# A nanobody against a molybdopterin synthase sulfur carrier subunit

A surface that mixes charged side chains, nonpolar ones and exposed backbone poses a chemical problem: a binder must cover the greasy atoms while replacing the water it strips from the polar ones. The site considered here, on the molybdopterin synthase sulfur carrier subunit from Planctomycetaceae, is such a surface, formed by a short strand, the end of a helix and neighboring loops. All structures are computed, and each outcome reflects how a predictive model rates the interface, with nothing measured.

Target sequence: MPRLFIPPLLKPYCKGAAEAVVEGTTVREAVESLDEMYPGVKERLCPEGTLRAGLAVTVDQNVTPRGLSEKVTPESEIHFLPAIGGG

Starting nanobody: QVKLQESGGGLVQPGGSLRLSCASSVPISSLQRMGWYRQAPGKQRELVAGIDDDGGTYYADSVKGRFTISRDDAKNTVFLQMNSLTTEDTAVYYCNAVTNVDGVLRPYWGQGTQVTVSS

Modelled complex:
Amino acid sequence: MPRLFIPPLLKPYCKGAAEAVVEGTTVREAVESLDEMYPGVKERLCPEGTLRAGLAVTVDQNVTPRGLSEKVTPESEIHFLPAIGGG
Amino acid sequence: QVKLQESGGGLVQPGGSLRLSCASSVPISSLQRMGWYRQAPGKQRELVAGIDDDGGTYYADSVKGRFTISRDDAKNTVFLQMNSLTTEDTAVYYCNAVTNVDGVLRPYWGQGTQVTVSS
Repeated sequence: MPRLFIPPLLKPYCKGAAEAVVEGTTVREAVESLDEMYPGVKERLCPEGTLRAGLAVTVDQNVTPRGLSEKVTPESEIHFLPAIGGG
Repeated sequence: QVKLQESGGGLVQPGGSLRLSCASSVPISSLQRMGWYRQAPGKQRELVAGIDDDGGTYYADSVKGRFTISRDDAKNTVFLQMNSLTTEDTAVYYCNAVTNVDGVLRPYWGQGTQVTVSS
């Protein structure tokens, strides 16, 4: 099961947890798995089905141009980081 | 490590009642959350009701007023009392638990119990 690291904006809604072991084969599915644990976190991270403005997703420390559609494996580590303008 | 066993499903007429049980292999006081989810054929799994470690409860809009989640810590069991059932409640009902160990959330699922509402 892949590991999703909980970004600071979500920590108050996950009782301060640092990470979650999730299900799924894409970043989107992993976020849906976290939302099953804490309903509401998916909408906060992905309003209207797209990643919140100002965030980027990484899989195994690589920024992913596919975002939520990026594939993951059971060994994957998923992070959500502030998107840095001008880079 | 957490094993969950559902029981209490079956066939019931519209307007009827069922009580589902979910027995945990560990003290439910050690679990951060437990809940009931359901999945009808061809649909995504959806939240029905949840109960957290401080006793807070949560219900899907489609079931509030009809379903009640509760817990009995001495029996390591969570219950779902389902009243005023309709055919829209027909689904496999899954028990879920979430642990939080050192800041890491882990989910556990039962095998599911079938609830069929049919005249």

Numbering runs sequentially along each chain and follows no antibody scheme. Mutations are always in the nanobody, and the residues they are said to contact belong to the target. Each trial is compared with the current lead, initially the starting nanobody.

## The target strand and the end of the helix

Trial 1 changes leucine 105 to asparagine in CDR3, the third binding loop. The leucine lies against target Ala17, Ala20, Met37 and Tyr38, while its backbone hydrogen-bonds to Glu19 and Val21. The modelled interface deteriorates sharply, and the nanobody can no longer be placed with confidence. A polar amide is probably a poor filling for this largely nonpolar hollow.

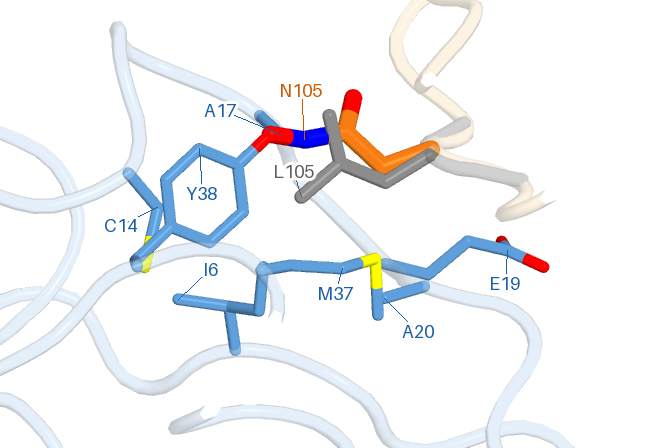
Leucine 105 to asparagine near target Ala20, Met37 and Tyr38, with the old side chain gray, the new one orange and target residues blue. Each close-up shows one of several predicted models, with close polar atoms joined by dashes; some don't hold up in repeat predictions, and the text doesn't count them.

Next door, Arg106 rests on target Val21, and trial 2 mutates this arginine 106 to leucine. The calculation strongly disfavors the change. Leucine still touches Val21, so the contacts do not explain the loss. The positive charge may matter near the acidic residues along this strand.

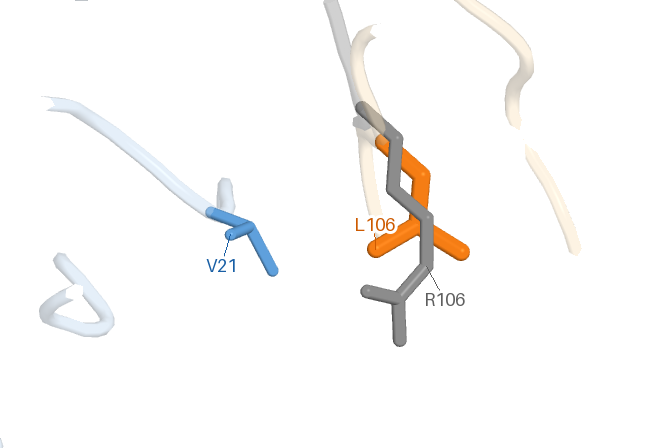
Arginine 106 to leucine beside target Val21.

Trial 3 converts arginine 33 to serine in CDR1. The arginine leans on target Met37 and Tyr38 and hydrogen-bonds to the Met37 backbone. This variant is expected to be a much weaker binder, and its position on the target is uncertain. Serine is presumably too short to reach the backbone at the helix end or cover the side chains nearby.

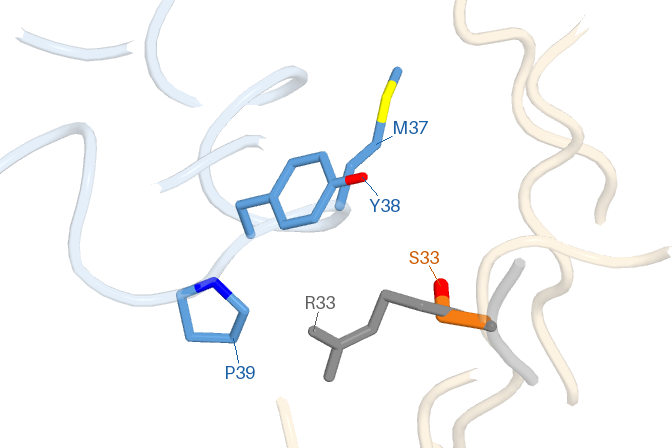
Arginine 33 to serine near target Met37, Tyr38 and Pro39.

In trial 4, glycine 103 to alanine alters a CDR3 residue that pairs, backbone to backbone, with target Ala18 and Glu19. The mutation is predicted to be harmful. Alanine preserves the pairing and adds contact with Ala17 and Ala18, so the cost may lie in crowding or in a backbone shape that glycine adopts more easily.

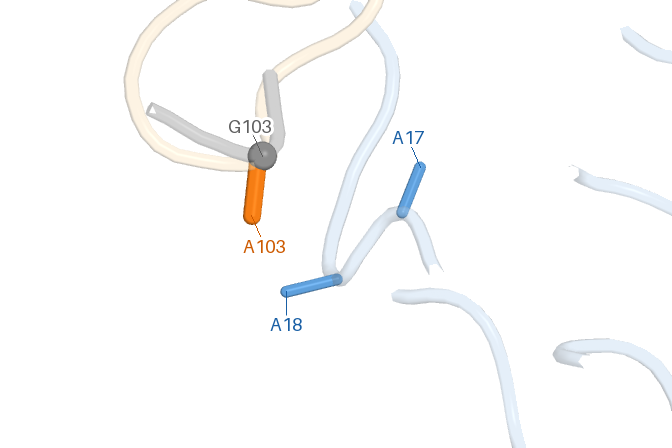
Glycine 103 to alanine beside target Ala17 and Ala18.

## Around target Lys15, Met37 and Tyr38

Trial 5 combines aspartate 52 to alanine in CDR2 with proline 107 to serine in CDR3. The aspartate forms a salt bridge with target Lys15, and the proline touches Met1 and Met37. The modelled interface is essentially unchanged, and neither mutation is kept. Ala52 has no consistent partner, while Ser107 retains only Met37. Neighboring Asp53 may suffice for the lysine, although a loss and a gain could also be cancelling.

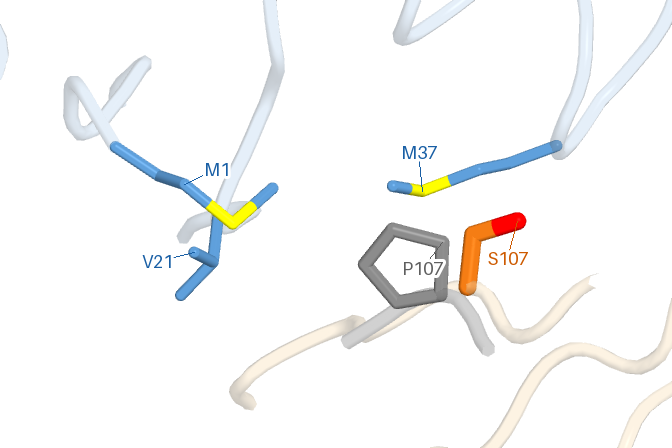
Proline 107 to serine near target Met1, Val21 and Met37.

Trial 6 shortens glutamine 32 to serine in CDR1, where the glutamine lies against target Lys15 and hydrogen-bonds to Tyr38. The calculation favors this variant, which becomes the current lead. Serine keeps the bond to Tyr38 and gives up the Lys15 contact. A smaller side chain may fit more comfortably between the two.

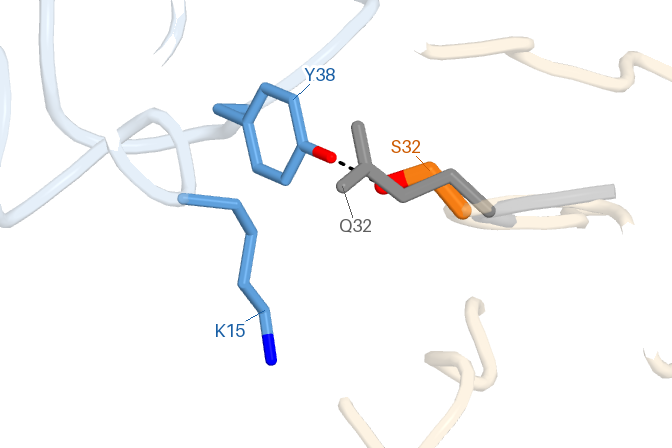
Glutamine 32 to serine near target Lys15 and Tyr38.

Val98, in CDR3, sits against target Met37. Trial 7 changes valine 98 to methionine, and the modelled interface deteriorates greatly. The new side chain still meets Met37, but nanobody Ser32 loses its bond to Tyr38, Leu105 loses Met37, and Trp109 loses Glu36. Such scattered losses suggest that the longer residue pushes the surfaces out of register.

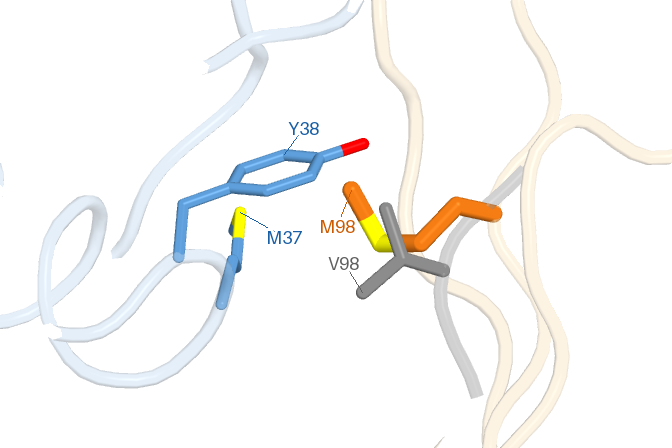
Valine 98 to methionine beside target Met37 and Tyr38.

Trial 8 tests leucine 105 to isoleucine, again in the hollow lined by target Ala17, Ala20, Met37 and Tyr38. A weaker binder is expected. Isoleucine holds the backbone pairing and most of the packing but no longer touches Ala17. Since the isomers are similarly nonpolar, shape probably matters too: isoleucine branches closer to the backbone.

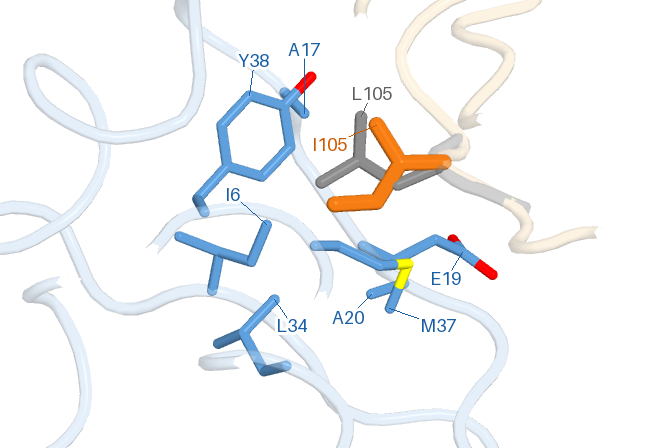
Leucine 105 to isoleucine among target Ala17, Ala20, Met37 and Tyr38.

Trial 9 pairs aspartate 53 to asparagine in CDR2 with valine 104 to tyrosine in CDR3. The aspartate makes a salt bridge with target Lys15, and the valine rests on Glu19. Together they are strongly disfavored by the calculation. Asn53 only grazes the lysine, while Tyr104 spreads onto Val21, which nanobody Arg106 no longer touches. The lost charge, the intruding ring or both could be responsible.

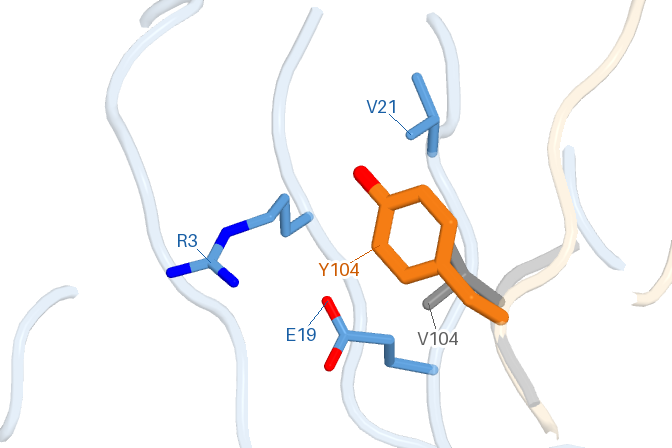
Valine 104 to tyrosine near target Arg3, Glu19 and Val21.

Trial 10 makes two mutations, arginine 33 to isoleucine and arginine 106 to histidine. In the current lead, Arg33 bonds to the target Met37 backbone and lies along Tyr38 and Pro39, while Arg106 covers Val21. The pair is predicted to be very harmful, and no reliable arrangement of the complex emerges. The effects cannot be separated, but the result agrees with the earlier single replacements of each arginine.

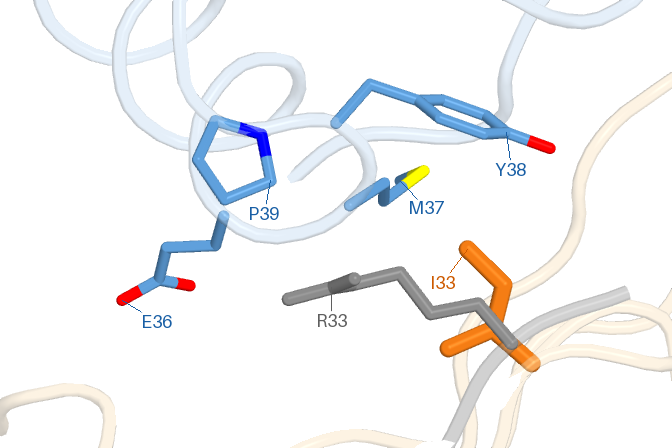
Arginine 33 to isoleucine near target Glu36, Met37, Tyr38 and Pro39.

## The helix surface and the Tyr38–Pro39 loop

Trial 11 changes proline 107 to leucine, where the proline contacts target Met1 and Met37. The modelled interface improves, and this variant becomes the current lead. Leu107 touches Glu36 and Met37, leaving Met1, and nanobody Arg45 loses its salt bridge with Glu23. The gain could come from the new packing or from freeing the backbone of proline's ring, which this trial cannot distinguish.

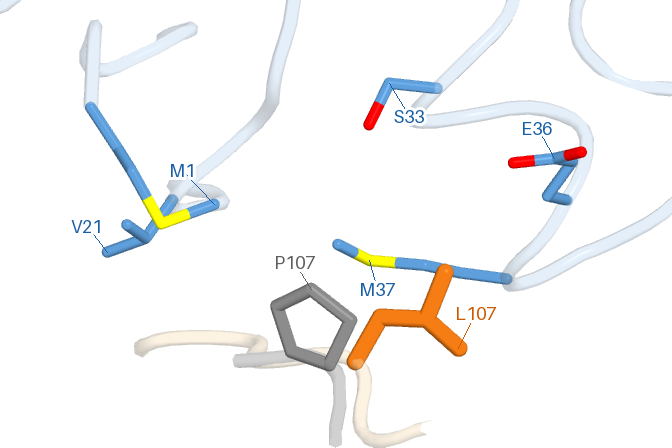
Proline 107 to leucine near target Met1, Glu36 and Met37.

In trial 12, serine 32 to arginine replaces the small residue that hydrogen-bonds to target Tyr38. The calculation disfavors it. Arginine makes only glancing contact with the tyrosine and brings a positive charge near Lys15. As with the original glutamine, a long side chain seems less suitable here than a short one.

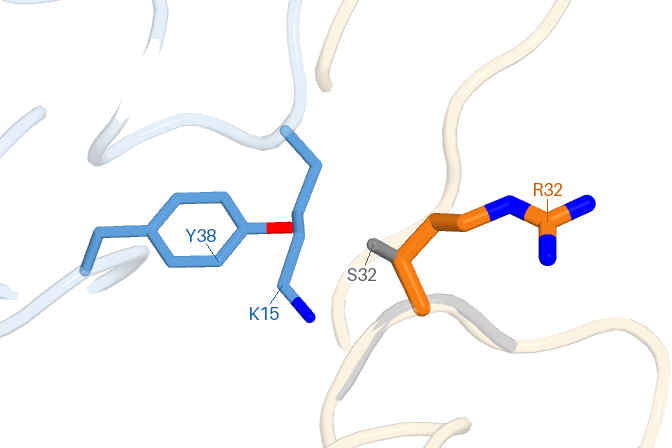
Serine 32 to arginine near target Lys15 and Tyr38.

Trial 13 joins arginine 33 to phenylalanine with tyrosine 58 to asparagine in CDR2. Both original residues touch target Pro39, and the arginine also lies on Tyr38. The result is expected to be a far weaker binder. Phe33 retains Pro39 but not Tyr38, and Asn58 scarcely reaches the proline. Thinner coverage of this loop is a plausible cause, though neither mutation can be blamed individually.

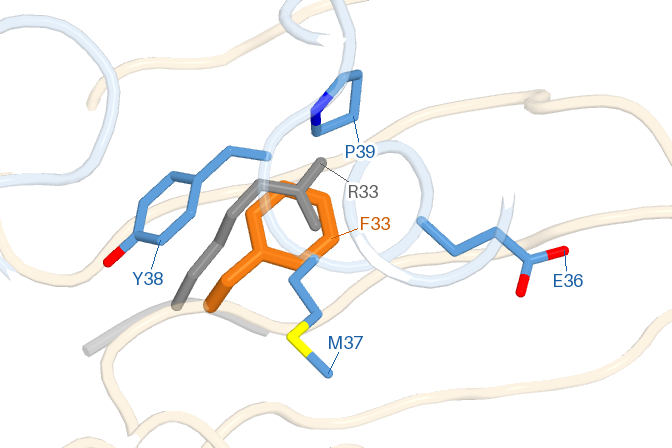
Arginine 33 to phenylalanine near target Met37, Tyr38 and Pro39.

Trial 14 mutates leucine 105 to glutamine, replacing the side chain nestled among target Ala17, Ala20, Met37 and Tyr38. The modelled interface deteriorates severely. Glutamine gains a hydrogen bond to Tyr38 but loses Met37. Nanobody Ser32 also loses its bond to Tyr38, and Gly103 its backbone bond to Glu19. The new polar contact apparently cannot pay for burying an amide where leucine fits.

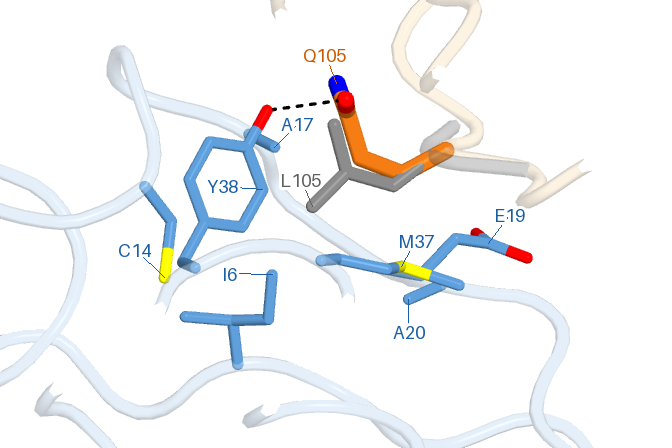
Leucine 105 to glutamine among target Ala17, Ala20, Met37 and Tyr38.

## The borders of the site

Trial 15 extends valine 104 to isoleucine at the position resting on target Glu19. This is predicted to be harmless but no help, and valine stays. Isoleucine makes the same contact, so its extra carbon seems to find nothing useful to cover.

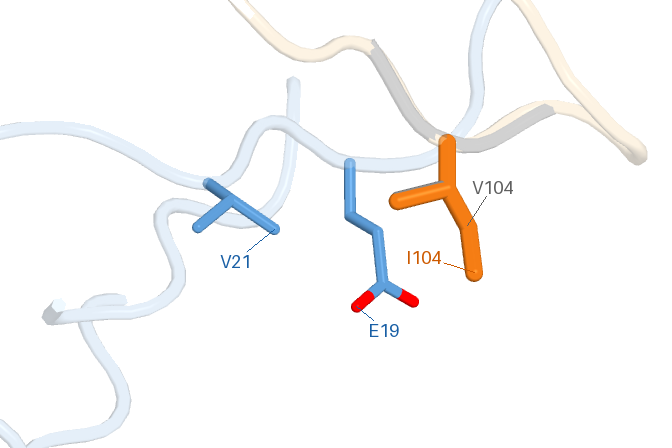
Valine 104 to isoleucine near target Glu19 and Val21.

Trial 16 combines tyrosine 58 to isoleucine with asparagine 100 to aspartate in CDR3. The tyrosine lies on target Pro39, and the asparagine just brushes Lys15 and Ala17. The pair is predicted to be helpful, and both mutations enter the current lead. Ile58 keeps the Pro39 contact, Asp100 remains marginal, and nanobody Ser32 loses its bond to Tyr38. A compact partner for the proline or extra negative charge near the lysine might help, but the contacts do not settle the matter.

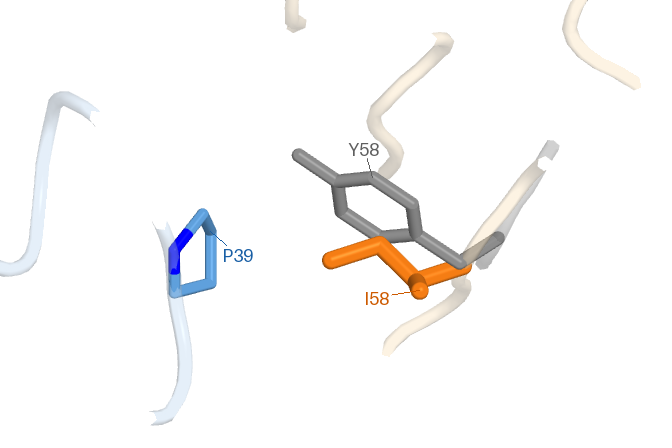
Tyrosine 58 to isoleucine beside target Pro39.

Leu107 lies against target Glu36 and Met37, and trial 17 enlarges leucine 107 to phenylalanine. The calculation disfavors this by a wide margin. The ring keeps Met37 and reaches Met1 and Glu23 but leaves Glu36. It is probably too bulky to settle beside the helix.

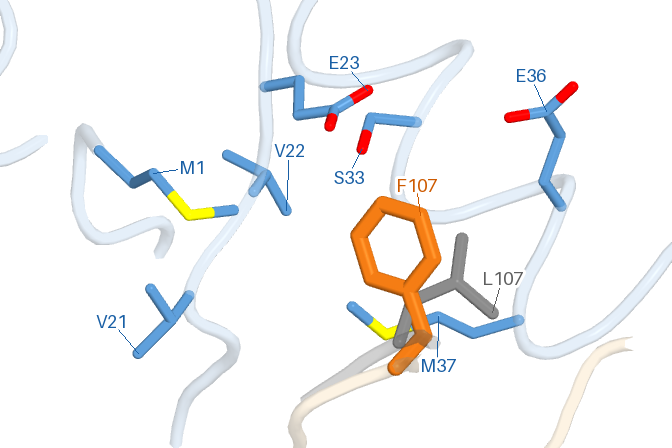
Leucine 107 to phenylalanine near target Met1, Glu23, Glu36 and Met37.

Trial 18 trims leucine 107 to alanine, removing most of the side chain that meets target Glu36 and Met37. The modelled interface holds steady, and leucine is retained. Alanine touches only Met37, so the Glu36 contact appears dispensable. The gain in trial 11 may therefore owe more to removing proline than to leucine's bulk, though the serine in trial 5, accompanied by another mutation, brought no net benefit.

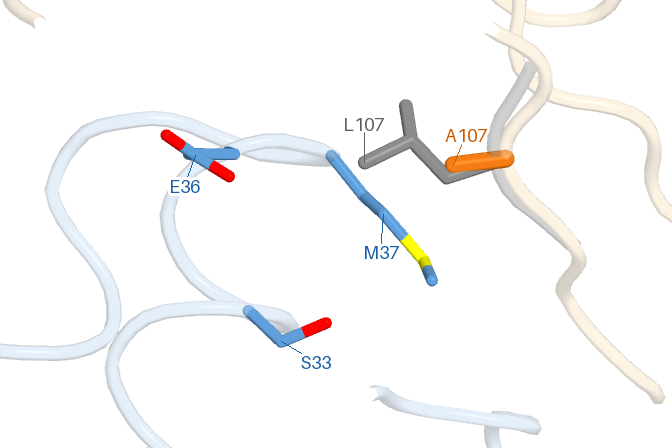
Leucine 107 to alanine near target Ser33, Glu36 and Met37.

Trial 19 lengthens aspartate 100 to glutamate, at a position with only faint contact to target Lys15 and Ala17. The calculation is indifferent, and aspartate stays. Glutamate skims Ala17 alone and forms no salt bridge, consistent with a peripheral position where either acid will do.

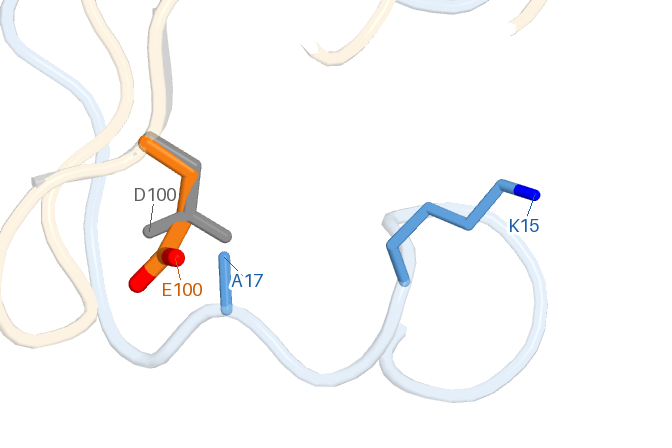
Aspartate 100 to glutamate near target Lys15 and Ala17.

## The resulting complex

The best design overall is the one from trial 16, carrying glutamine 32 to serine, tyrosine 58 to isoleucine, asparagine 100 to aspartate and proline 107 to leucine. Its interface is modelled with confidence, and it is expected to be a much stronger binder than the starting nanobody.

Final nanobody: QVKLQESGGGLVQPGGSLRLSCASSVPISSLSRMGWYRQAPGKQRELVAGIDDDGGTIYADSVKGRFTISRDDAKNTVFLQMNSLTTEDTAVYYCNAVTDVDGVLRLYWGQGTQVTVSS

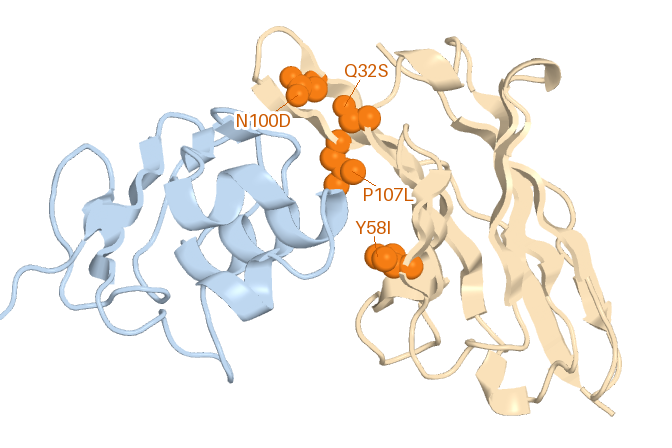
The final complex, with the target pale blue, the nanobody pale orange and side chains that differ from the start shown as orange spheres.

## What the target wants from a binder

The predictions favor a CDR3 that pairs its backbone with target Ala18, Glu19 and Val21 and places Leu105 among Ala17, Ala20, Met37 and Tyr38. Around that anchor, they prefer glycine at nanobody position 103, valine or isoleucine at 104, and arginine at 106 over target Val21.

At the helix end, they favor nanobody Arg33, bonded to the target Met37 backbone and covering Tyr38 and Pro39. Met37 is best met by compact nonpolar residues: valine at 98 and leucine or alanine at 107. The final model also has nanobody Tyr37, Arg45, Asn96 and Trp109 engaging target Glu36, and Leu47 on Pro39, though none of these was varied.

Target Lys15 forms salt bridges with nanobody Asp52, Asp53 and Asp54, whose individual worth remains unresolved. Nearby, the calculation prefers a small residue at 32. Isoleucine at 58, against Pro39, and an acid at 100 are supported only in combination.

The predictions argue against an amide or an early branch at 105, replacing Arg33 or Arg106, adding a side chain at 103, a long residue at 32 or 98, and an aromatic ring at 107. Added contacts alone are a poor guide, since several variants gain one and are still disfavored.